Antibody Fv design against a bacterial TfoX N-terminal domain-containing protein

Target sequence (residues named without a prefix): MKTPASSNRPRPDPEFPAWVCEQLAELPALKSRPMFGAHGLYSGETFFGIVWQGTLYFRTSPATVADYDAADAGWFQPNPQQALKTYREVPTKVLDHRATLVAWARRALVS

Starting Fv (heavy chain H: and light chain L:, each numbered sequentially): VH: EVQLQQSGAELVKPGASVKLSCTASGFSIYSYGMHWVKQRPEQGLEWIGRIDLKDRDIKYDPKFQGKATITADTSSNSAYLQLSSLTSEDTAVYYCSREQPVIGLDYWGQGTLVTVSA VL: DIQMTQSPSSLSASLGGKVTITCKASQDIYEFLAWYQHKPGKGPRLLIHYADFLQPGIPSRFSGSGSGRDYSFSISNLEPEDIATYYCLQILDSWTFGGGTKLEIK

Backbone model:
Amino acid sequence: MKTPASSNRPRPDPEFPAWVCEQLAELPALKSRPMFGAHGLYSGETFFGIVWQGTLYFRTSPATVADYDAADAGWFQPNPQQALKTYREVPTKVLDHRATLVAWARRALVS
Amino acid sequence: EVQLQQSGAELVKPGASVKLSCTASGFSIYSYGMHWVKQRPEQGLEWIGRIDLKDRDIKYDPKFQGKATITADTSSNSAYLQLSSLTSEDTAVYYCSREQPVIGLDYWGQGTLVTVSA
Amino acid sequence: DIQMTQSPSSLSASLGGKVTITCKASQDIYEFLAWYQHKPGKGPRLLIHYADFLQPGIPSRFSGSGSGRDYSFSISNLEPEDIATYYCLQILDSWTFGGGTKLEIK
């Protein structure tokens, strides 16, 4: 089983949503639900992220967006006509550190 | 040019089954979720379900569990809706549509009328 | 299941006027909502997605807004071609249409 344990390792497409859920398992009532060809991430009833084609995006707020800007994070753009600028790509260095990833996810939950 | 061509109208008896087809051109059904939507006479639109071959995801509205079966075939570039144990409540126009992520159902077929009559 | 309550079920308005249609979701749907126009004998036509983004080729007199559970759709400067039934659709989970609004113009 391949995991994104380093920035250069390919992420397994069919298993990446499950891997993300494993990293975030300490969040209360974490679940992944299918949505429009992606996976939506929830803690309880709070939707906070999207897993799309092997990439993780978190919902941002004015309180969090500056950290994504500093990392030059991309936007969720599933089509050429529109980027959903509220949803930003989780930087690889955040994804590679479970504790940091959980901290960023908790900030997305309070957005 | 994206097009969804649906099979012709069906007149069927109660208790029978019917299988409707929706053939895509201008894109591969492997790459897009394909949906089915029902509209009874003088009624609103009801979502039946979807199939996404790339993600191996098939989902139905609970009202259609056991009634509808959605399949797809990449070799014919077609999606299918099978309706079983037909009753008068199944008399409706059935639409297929293509999912575009975030956008919704961006291209639609012309609809197939199914009439269930004794 | 996410329920969508669309209001009103029908309405009648004058040419050149403005109408507003609402959809209320049973839970937050995070702007994953589209608006459709449906005329008899044709497939539905996508007008607006992600609550307020107008599809290419759709006139700017159509607009959408909203967040959370509460969404609105408006048509200004009503024209005869706007006679149709309009639907919202939530696409967050298990996709649900609103009940529809029949628009008549006098």
């Amino acid at each position: 089983m391949k995991t994104p344990a380093s920035s250069n390792r390919p992420r397994p497409d069919p298993e990446f949503p499950a891997w993300v859920c494993e990293q975030l398992a300490e969040l209360p009532a974490l679940k992944s639900r299918p949505m429009f060809g992606a996976h939506g991430l929830y803690s309880g009833e709070t939707f906070f992220g999207i897993v799309w084609q092997g990439t993780l995006y978190f919902r941002t707020s004015p309180a969090t967006v500056a950290d994504y800007d500093a990392a030059d994070a991309g936007w969720f753009q599933p089509n050429p006509q529109q980027a959903l600028k509220t949803y930003r790509e989780v930087p690889t260095k955040v994804l590679d550190h479970r504790a940091t990833l959980v901290a960023w996810a908790r900030r997305a939950l309070v957005s | 040019e994206v097009q969804l061509q649906q099979s012709g109208a069906e007149l069927v008896k109660p208790g029978a089954s019917v299988k409707l087809s929706c053939t895509a051109s201008g894109f591969s059904i492997y790459s897009y979720g394909m949906h089915w939507v029902k509209q009874r006479p003088e009624q609103g639109l009801e979502w039946i379900g979807r199939i996404d071959l790339k993600d191996r995801d098939i989902k139905y509205d609970p009202k259609f569990q056991g009634k509808a079966t959605i399949t797809a075939d990449t070799s014919s570039n077609s999606a299918y809706l099978q309706l079983s144990s037909l009753t008068s409540e199944d008399t409706a126009v059935y639409y297929c549509s293509r999912e575009q992520p975030v956008i919704g159902l961006d291209y639609w077929g012309q609809g197939t009328l199914v009439t269930v009559s004794a | 299941d996410i329920q969508m309550t669309q209001s009103p079920s029908s309405l009648s308005a004058s040419l050149g006027g403005k109408v507003t249609i609402t959809c209320k979701a049973s839970q937050d749907i995070y702007e994953f909502l589209a608006w459709y126009q449906h005329k008899p004998g044709k497939g539905p036509r996508l007008l607006i997605h992600y609550a307020d983004f107008l599809q290419p080729g759709i006139p700017s007199r159509f607009s959408g807004s909203g967040s959370g559970r509460d969404y609105s759709f408006s048509i200004s400067n009503l024209e005869p071609e706007d006679i149709a039934t309009y639907y919202c659709l939530q696409i967050l989970d298990s996709w649900t249409f609103g009940g529809g609004t029949k628009l008549e113009i006098k």

Every structure and binding effect here is a computational prediction, and none comes from experiment.

1. What happens when H:P101N and L:F32L enter the starting design, our first parent? H:P101, in CDR-H3, rests against F36, W52 and P78, while L:F32, in CDR-L1, meets M35, F36, F47, L84 and Y87. The pair is predicted to weaken binding greatly, and the candidate has no reliable pose. Adding a polar amide and removing an aromatic ring could each spoil this hydrophobic contact.

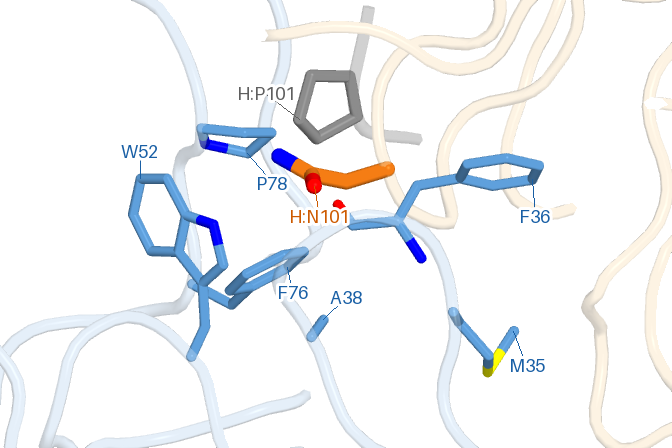
H:P101N near F36, W52 and P78, with the old side chain gray, the new one orange and target residues blue. Only one of the repeated predictions is pictured each time, with dashes for its possible hydrogen bonds; the text goes by what most predictions agree on, which may be fewer bonds.

2. How does H:E99Y fare with L:Y50F? H:E99, in CDR-H3, lies against F36 and hydrogen-bonds to the G37 backbone; L:Y50, in CDR-L2, contacts L84. Predicted binding is much weaker, and the Fv cannot be placed with confidence. Losing the carboxylate beside G37 seems a bigger change than losing a hydroxyl, but neither is tested alone.

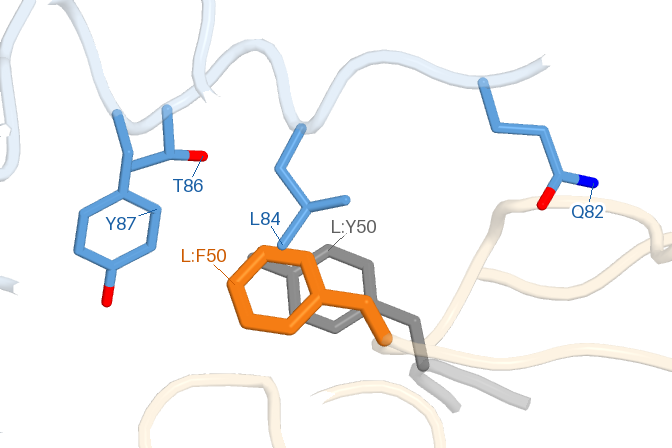
L:Y50F near Q82, L84 and Y87.

3. What does H:V102E do by itself? This CDR-H3 valine nestles among F36, F76, P78 and L84. The substitution is predicted to weaken binding sharply, leaving no trustworthy pose. A carboxylate here would probably shed its water without finding a polar partner.

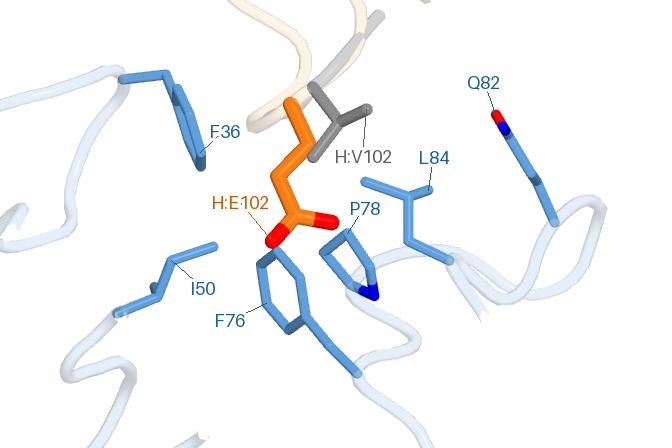
H:V102E overlaid on the parent's pose, near F36, F76, P78 and L84.

4. What about H:V102N together with L:L92D? The valine occupies that same nonpolar patch, and L:L92, in CDR-L3, leans on F47. The prediction is far weaker binding, with no settled pose. Both substitutions keep roughly the old size while adding polarity, which suggests that shape alone is not enough.

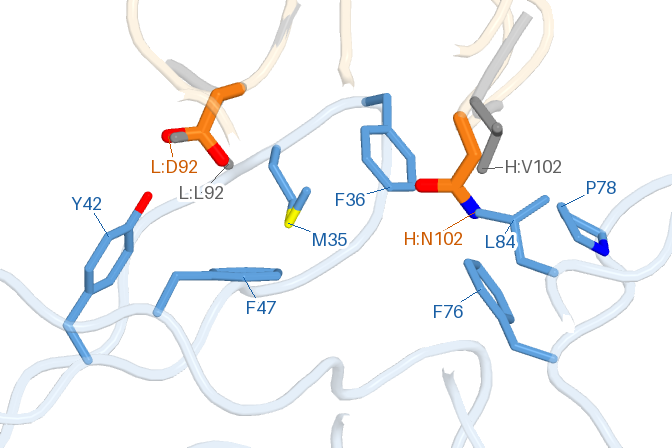
H:V102N and L:L92D overlaid on the parent's pose, near F36, F47, F76 and L84.

5. How does the complex respond to H:I103E? This CDR-H3 isoleucine only grazes N79. The substitution is predicted to strengthen binding greatly, and the candidate becomes the parent. H:E103 hydrogen-bonds to N79, although the salt bridge from L:E31 to R59 disappears. The likely gain comes from giving a polar loop residue a polar partner in place of an underused hydrocarbon.

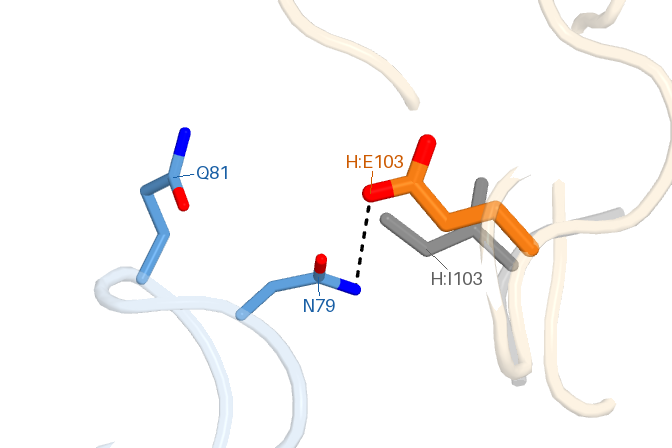
H:I103E near N79 and Q81.

6. What follows from H:D52Q? The CDR-H2 aspartate makes only glancing contact with G37. The substitution is predicted to weaken binding, so the parent stays. Glutamine brushes F36 and G37, while H:E99 loses its hydrogen bond to the G37 backbone. The longer, neutral side chain may disturb its neighbor's fit.

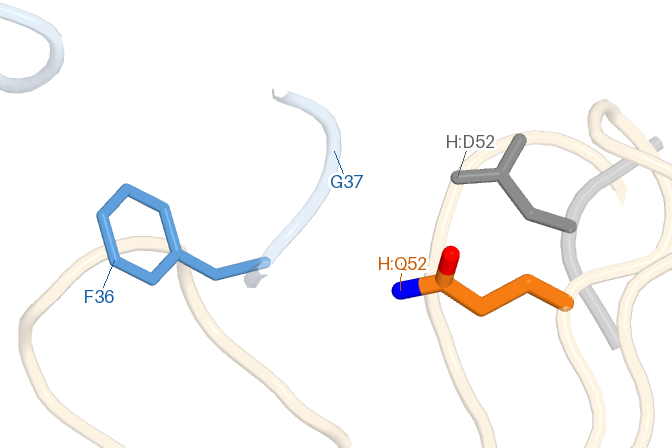
H:D52Q near F36 and G37.

7. What is the effect of L:H49R? This framework histidine sits against Q82 and hydrogen-bonds to it. Binding is predicted to weaken severely, and no dependable pose emerges. Arginine can also donate hydrogen bonds, but its length and charge may not suit a spot fitted to a compact ring.

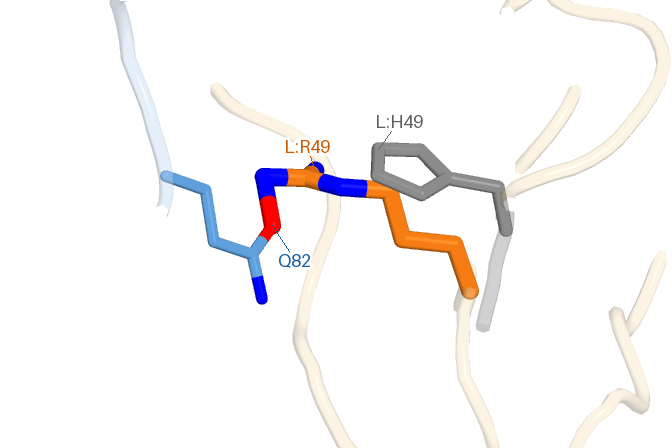
L:H49R beside Q82.

8. Where do H:D55N and H:E99S lead? H:D55, in CDR-H2, skims G37, and H:E99 contacts F36 and the G37 backbone. Together they are predicted to weaken binding greatly. Asparagine still skims G37, but serine hardly reaches F36. The pose shifts: H:D52 meets F36, H:P101 meets G37, and H:V102 trades its packing against F36 and L84 for a backbone hydrogen bond with F36. L:F32 also leaves F36. Serine may be too short to anchor this loop, though the two substitutions' effects cannot be separated.

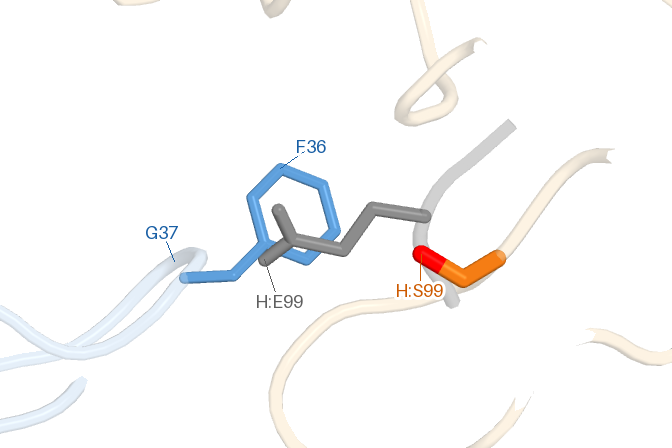
H:E99S near F36 and G37.

9. What does L:L92Q do alone? The parent's leucine lies against the ring of F47. The candidate is predicted to bind far more weakly and has no convincing pose. Like the earlier aspartate, glutamine puts a polar group beside an aromatic surface that probably prefers hydrocarbon.

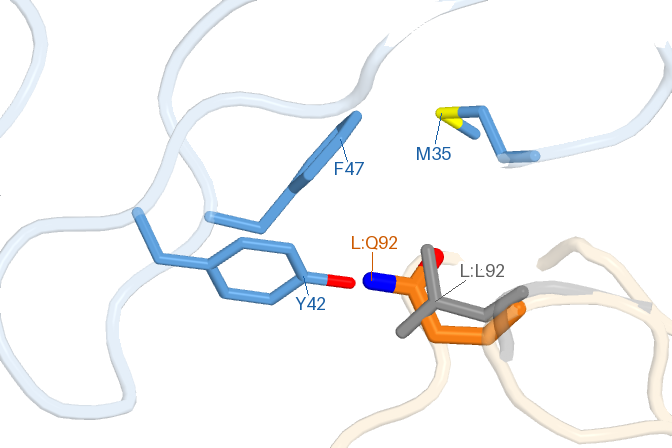
L:L92Q overlaid on the parent's pose, near M35, Y42 and F47.

10. How does H:E99S combine with H:V102I? The glutamate holds F36 and G37, and the valine touches F36, F76, P78 and L84. A large loss of binding is predicted. In a shifted pose, serine scarcely meets F36 and isoleucine contacts M35 and F76. H:D55 bonds to the G37 backbone and the L:E31 salt bridge returns, but L:F32 and L:W95 lose F36, and L:H49 no longer packs against Q82. The serine shared with candidate 8 is a suspect, though the larger isoleucine may contribute.

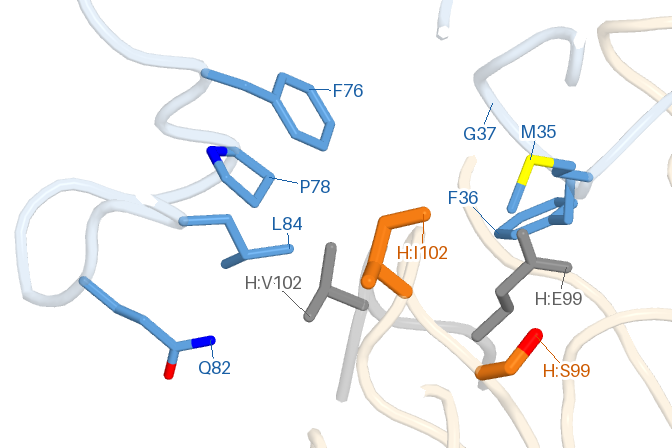
H:V102I and H:E99S near M35, F36, G37 and F76.

11. What comes of H:P101W with H:V102L? In this parent, the proline contacts F36 and W52 and its backbone hydrogen-bonds to N79; the valine fills its usual patch. These substitutions are predicted to weaken binding greatly. Tryptophan reaches M35, A38, I50 and F76, while leucine keeps only L84. The pose moves, bringing L:L92 to Y42 but breaking the backbone hydrogen bonds from H:E99 to G37 and from L:Y30 to F47. The combined bulk probably displaces the Fv.

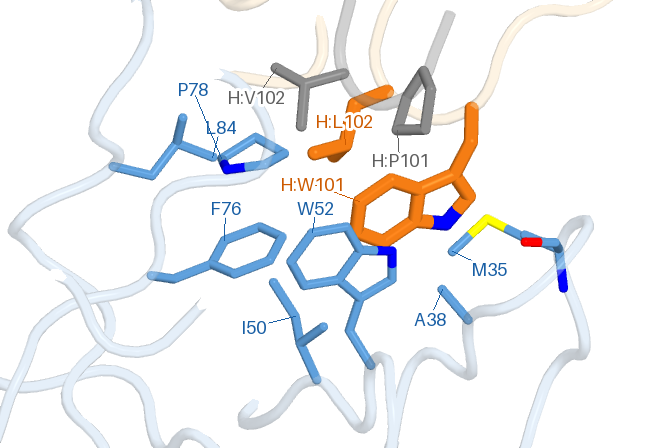
H:P101W and H:V102L near M35, I50, F76 and L84.

12. What do H:Y32F and L:D93W change? H:Y32, in CDR-H1, has no lasting target contact, whereas L:D93, in CDR-L3, forms a salt bridge with R33. Predicted binding drops steeply. H:F32 remains out of contact, and tryptophan lies against R33. The lost charge pair is the likelier cause, although it is not isolated.

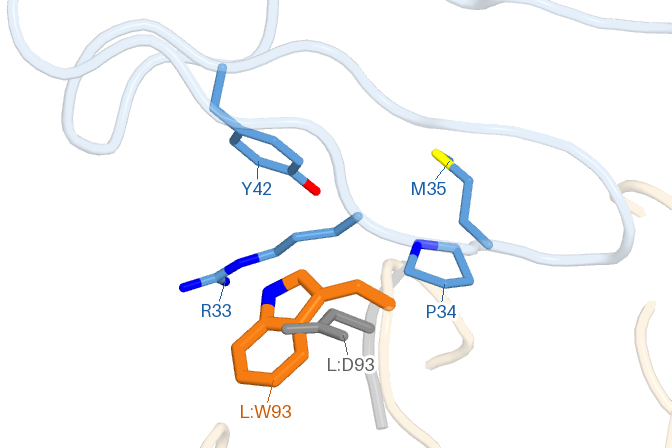
L:D93W near R33, M35 and Y42.

13. How do H:E99K and L:F53T fare? H:E99 engages F36 and G37, and L:F53, in CDR-L2, covers Q82. The pair is predicted to weaken binding heavily, with no credible pose. Lysine cannot accept a backbone hydrogen bond as glutamate can, and threonine offers Q82 less surface, so either could be responsible.

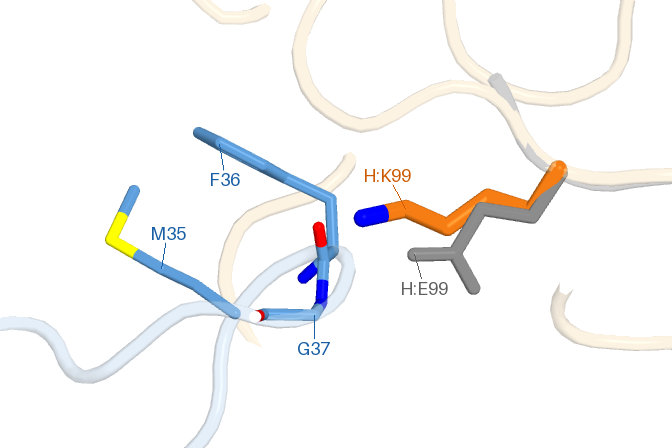
H:E99K overlaid on the parent's pose, near M35, F36 and G37.

14. What happens when H:Y30N accompanies L:L92Q? H:Y30, in CDR-H1, makes no consistent contact, and L:L92 rests on F47. Binding is predicted to be much weaker. The Fv adopts a different pose, with H:N30 grazing R59 and S111 and L:Q92 hydrogen-bonding to N79 and Q82. These bonds belong to another arrangement and apparently do not compensate for the one lost.

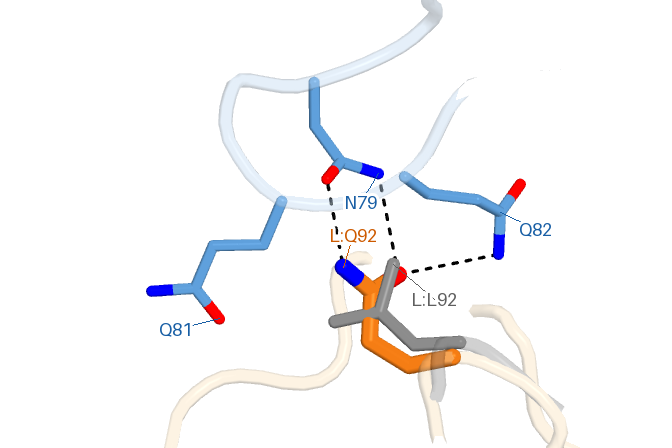
L:L92Q near N79, Q81 and Q82, with the parent overlaid on the new pose.

15. What results from H:P101I with L:W95S? The proline meets F36, W52 and N79, and the CDR-L3 tryptophan contacts F36. The pair is predicted to strengthen binding, and this candidate becomes the parent. In a shifted pose, isoleucine touches R9, G37, W52, F76 and P78. Serine still meets F36, though H:V102 and L:F32 no longer do. A mid-sized hydrophobe may suit H:101 better than asparagine or tryptophan, but the smaller L:S95 could equally allow the new fit.

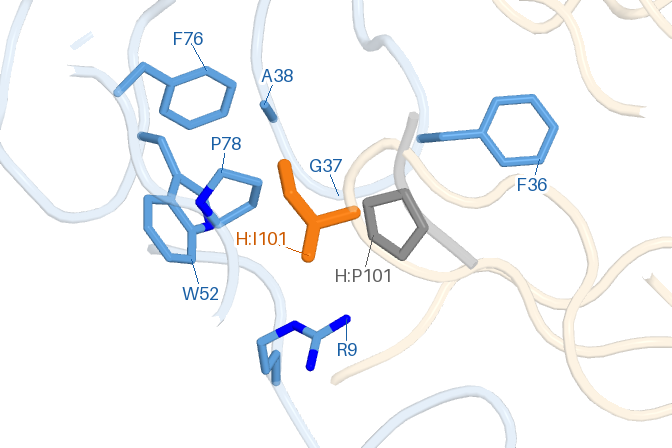
H:P101I near R9, G37, W52, F76 and P78.

16. What about H:Y32H with L:S94G? H:Y32 now lies along N8, R9 and P10 and hydrogen-bonds to the R9 backbone; L:S94, in CDR-L3, has no regular contact. The substitutions are predicted to strengthen binding, and both pass into the next parent. The pose shifts again, with histidine making no persistent contact and glycine just brushing F36. The contacts do not explain the gain, though glycine might let CDR-L3 settle more comfortably.

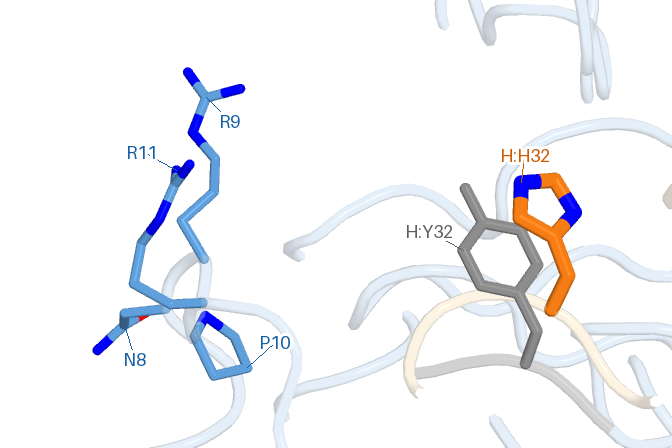
H:Y32H near N8, R9 and P10.

17. What does H:L105F do? This CDR-H3 leucine lies against F36. Predicted binding is essentially unchanged, so the parent is retained. Phenylalanine also contacts F36, and L:L92 picks up Y42. The position seems to accept either hydrophobe, with no clear benefit from the ring.

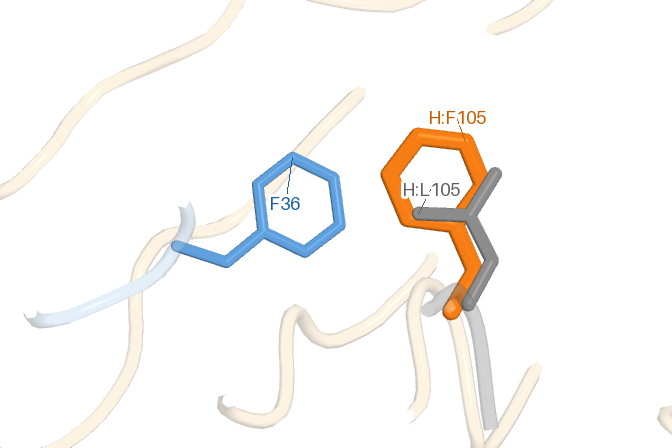
H:L105F beside F36.

The best design overall is candidate 16, which carries H:Y32H, H:P101I, H:I103E, L:S94G and L:W95S. It has a confidently modelled interface and is predicted to bind far more strongly than the start.

Final sequence: VH: EVQLQQSGAELVKPGASVKLSCTASGFSIYSHGMHWVKQRPEQGLEWIGRIDLKDRDIKYDPKFQGKATITADTSSNSAYLQLSSLTSEDTAVYYCSREQIVEGLDYWGQGTLVTVSA VL: DIQMTQSPSSLSASLGGKVTITCKASQDIYEFLAWYQHKPGKGPRLLIHYADFLQPGIPSRFSGSGSGRDYSFSISNLEPEDIATYYCLQILDGSTFGGGTKLEIK

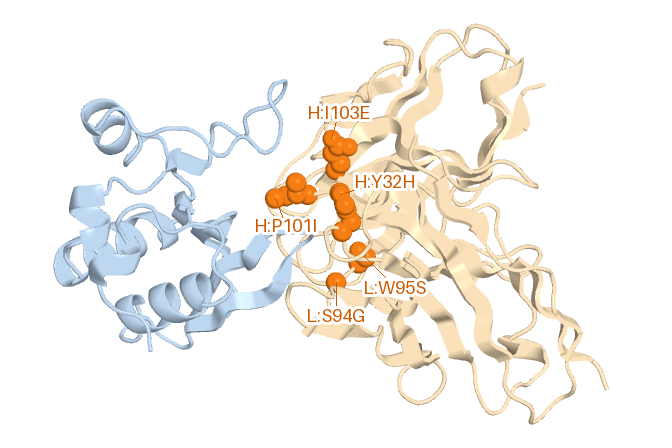
The whole final complex, with the target pale blue, the binder pale orange and side chains that differ from the start as orange spheres.

What does this target want from a binder? The predictions favor a close hydrophobic fit around F36, which H:H35, H:E99, H:I101, H:L105 and L:I91 surround in the final model. They favor moderately sized nonpolar side chains in CDR-H3, with H:I101 reaching W52, F76 and P78, and H:V102 meeting F76, P78 and L84. The F47 side is covered by the nonpolar L:L92 and the aromatic L:Y30 and L:F32, with L:Y30 also bonding to the F47 backbone.

Polar groups are favored where they have partners: H:E99 at the G37 backbone, L:D93 at R33, and L:H49 at Q82, with L:F53 alongside. Glutamate at H:103 gives the clearest single predicted gain, although its hydrogen bond to N79 is not among the final model's steady contacts.

The predictions argue against charge at H:102, polar side chains at L:92, arginine at L:49 and glutamine at H:52. With less certainty, because these substitutions come only in pairs, they also discourage replacing H:E99 or L:D93 and enlarging H:101 and H:102 together.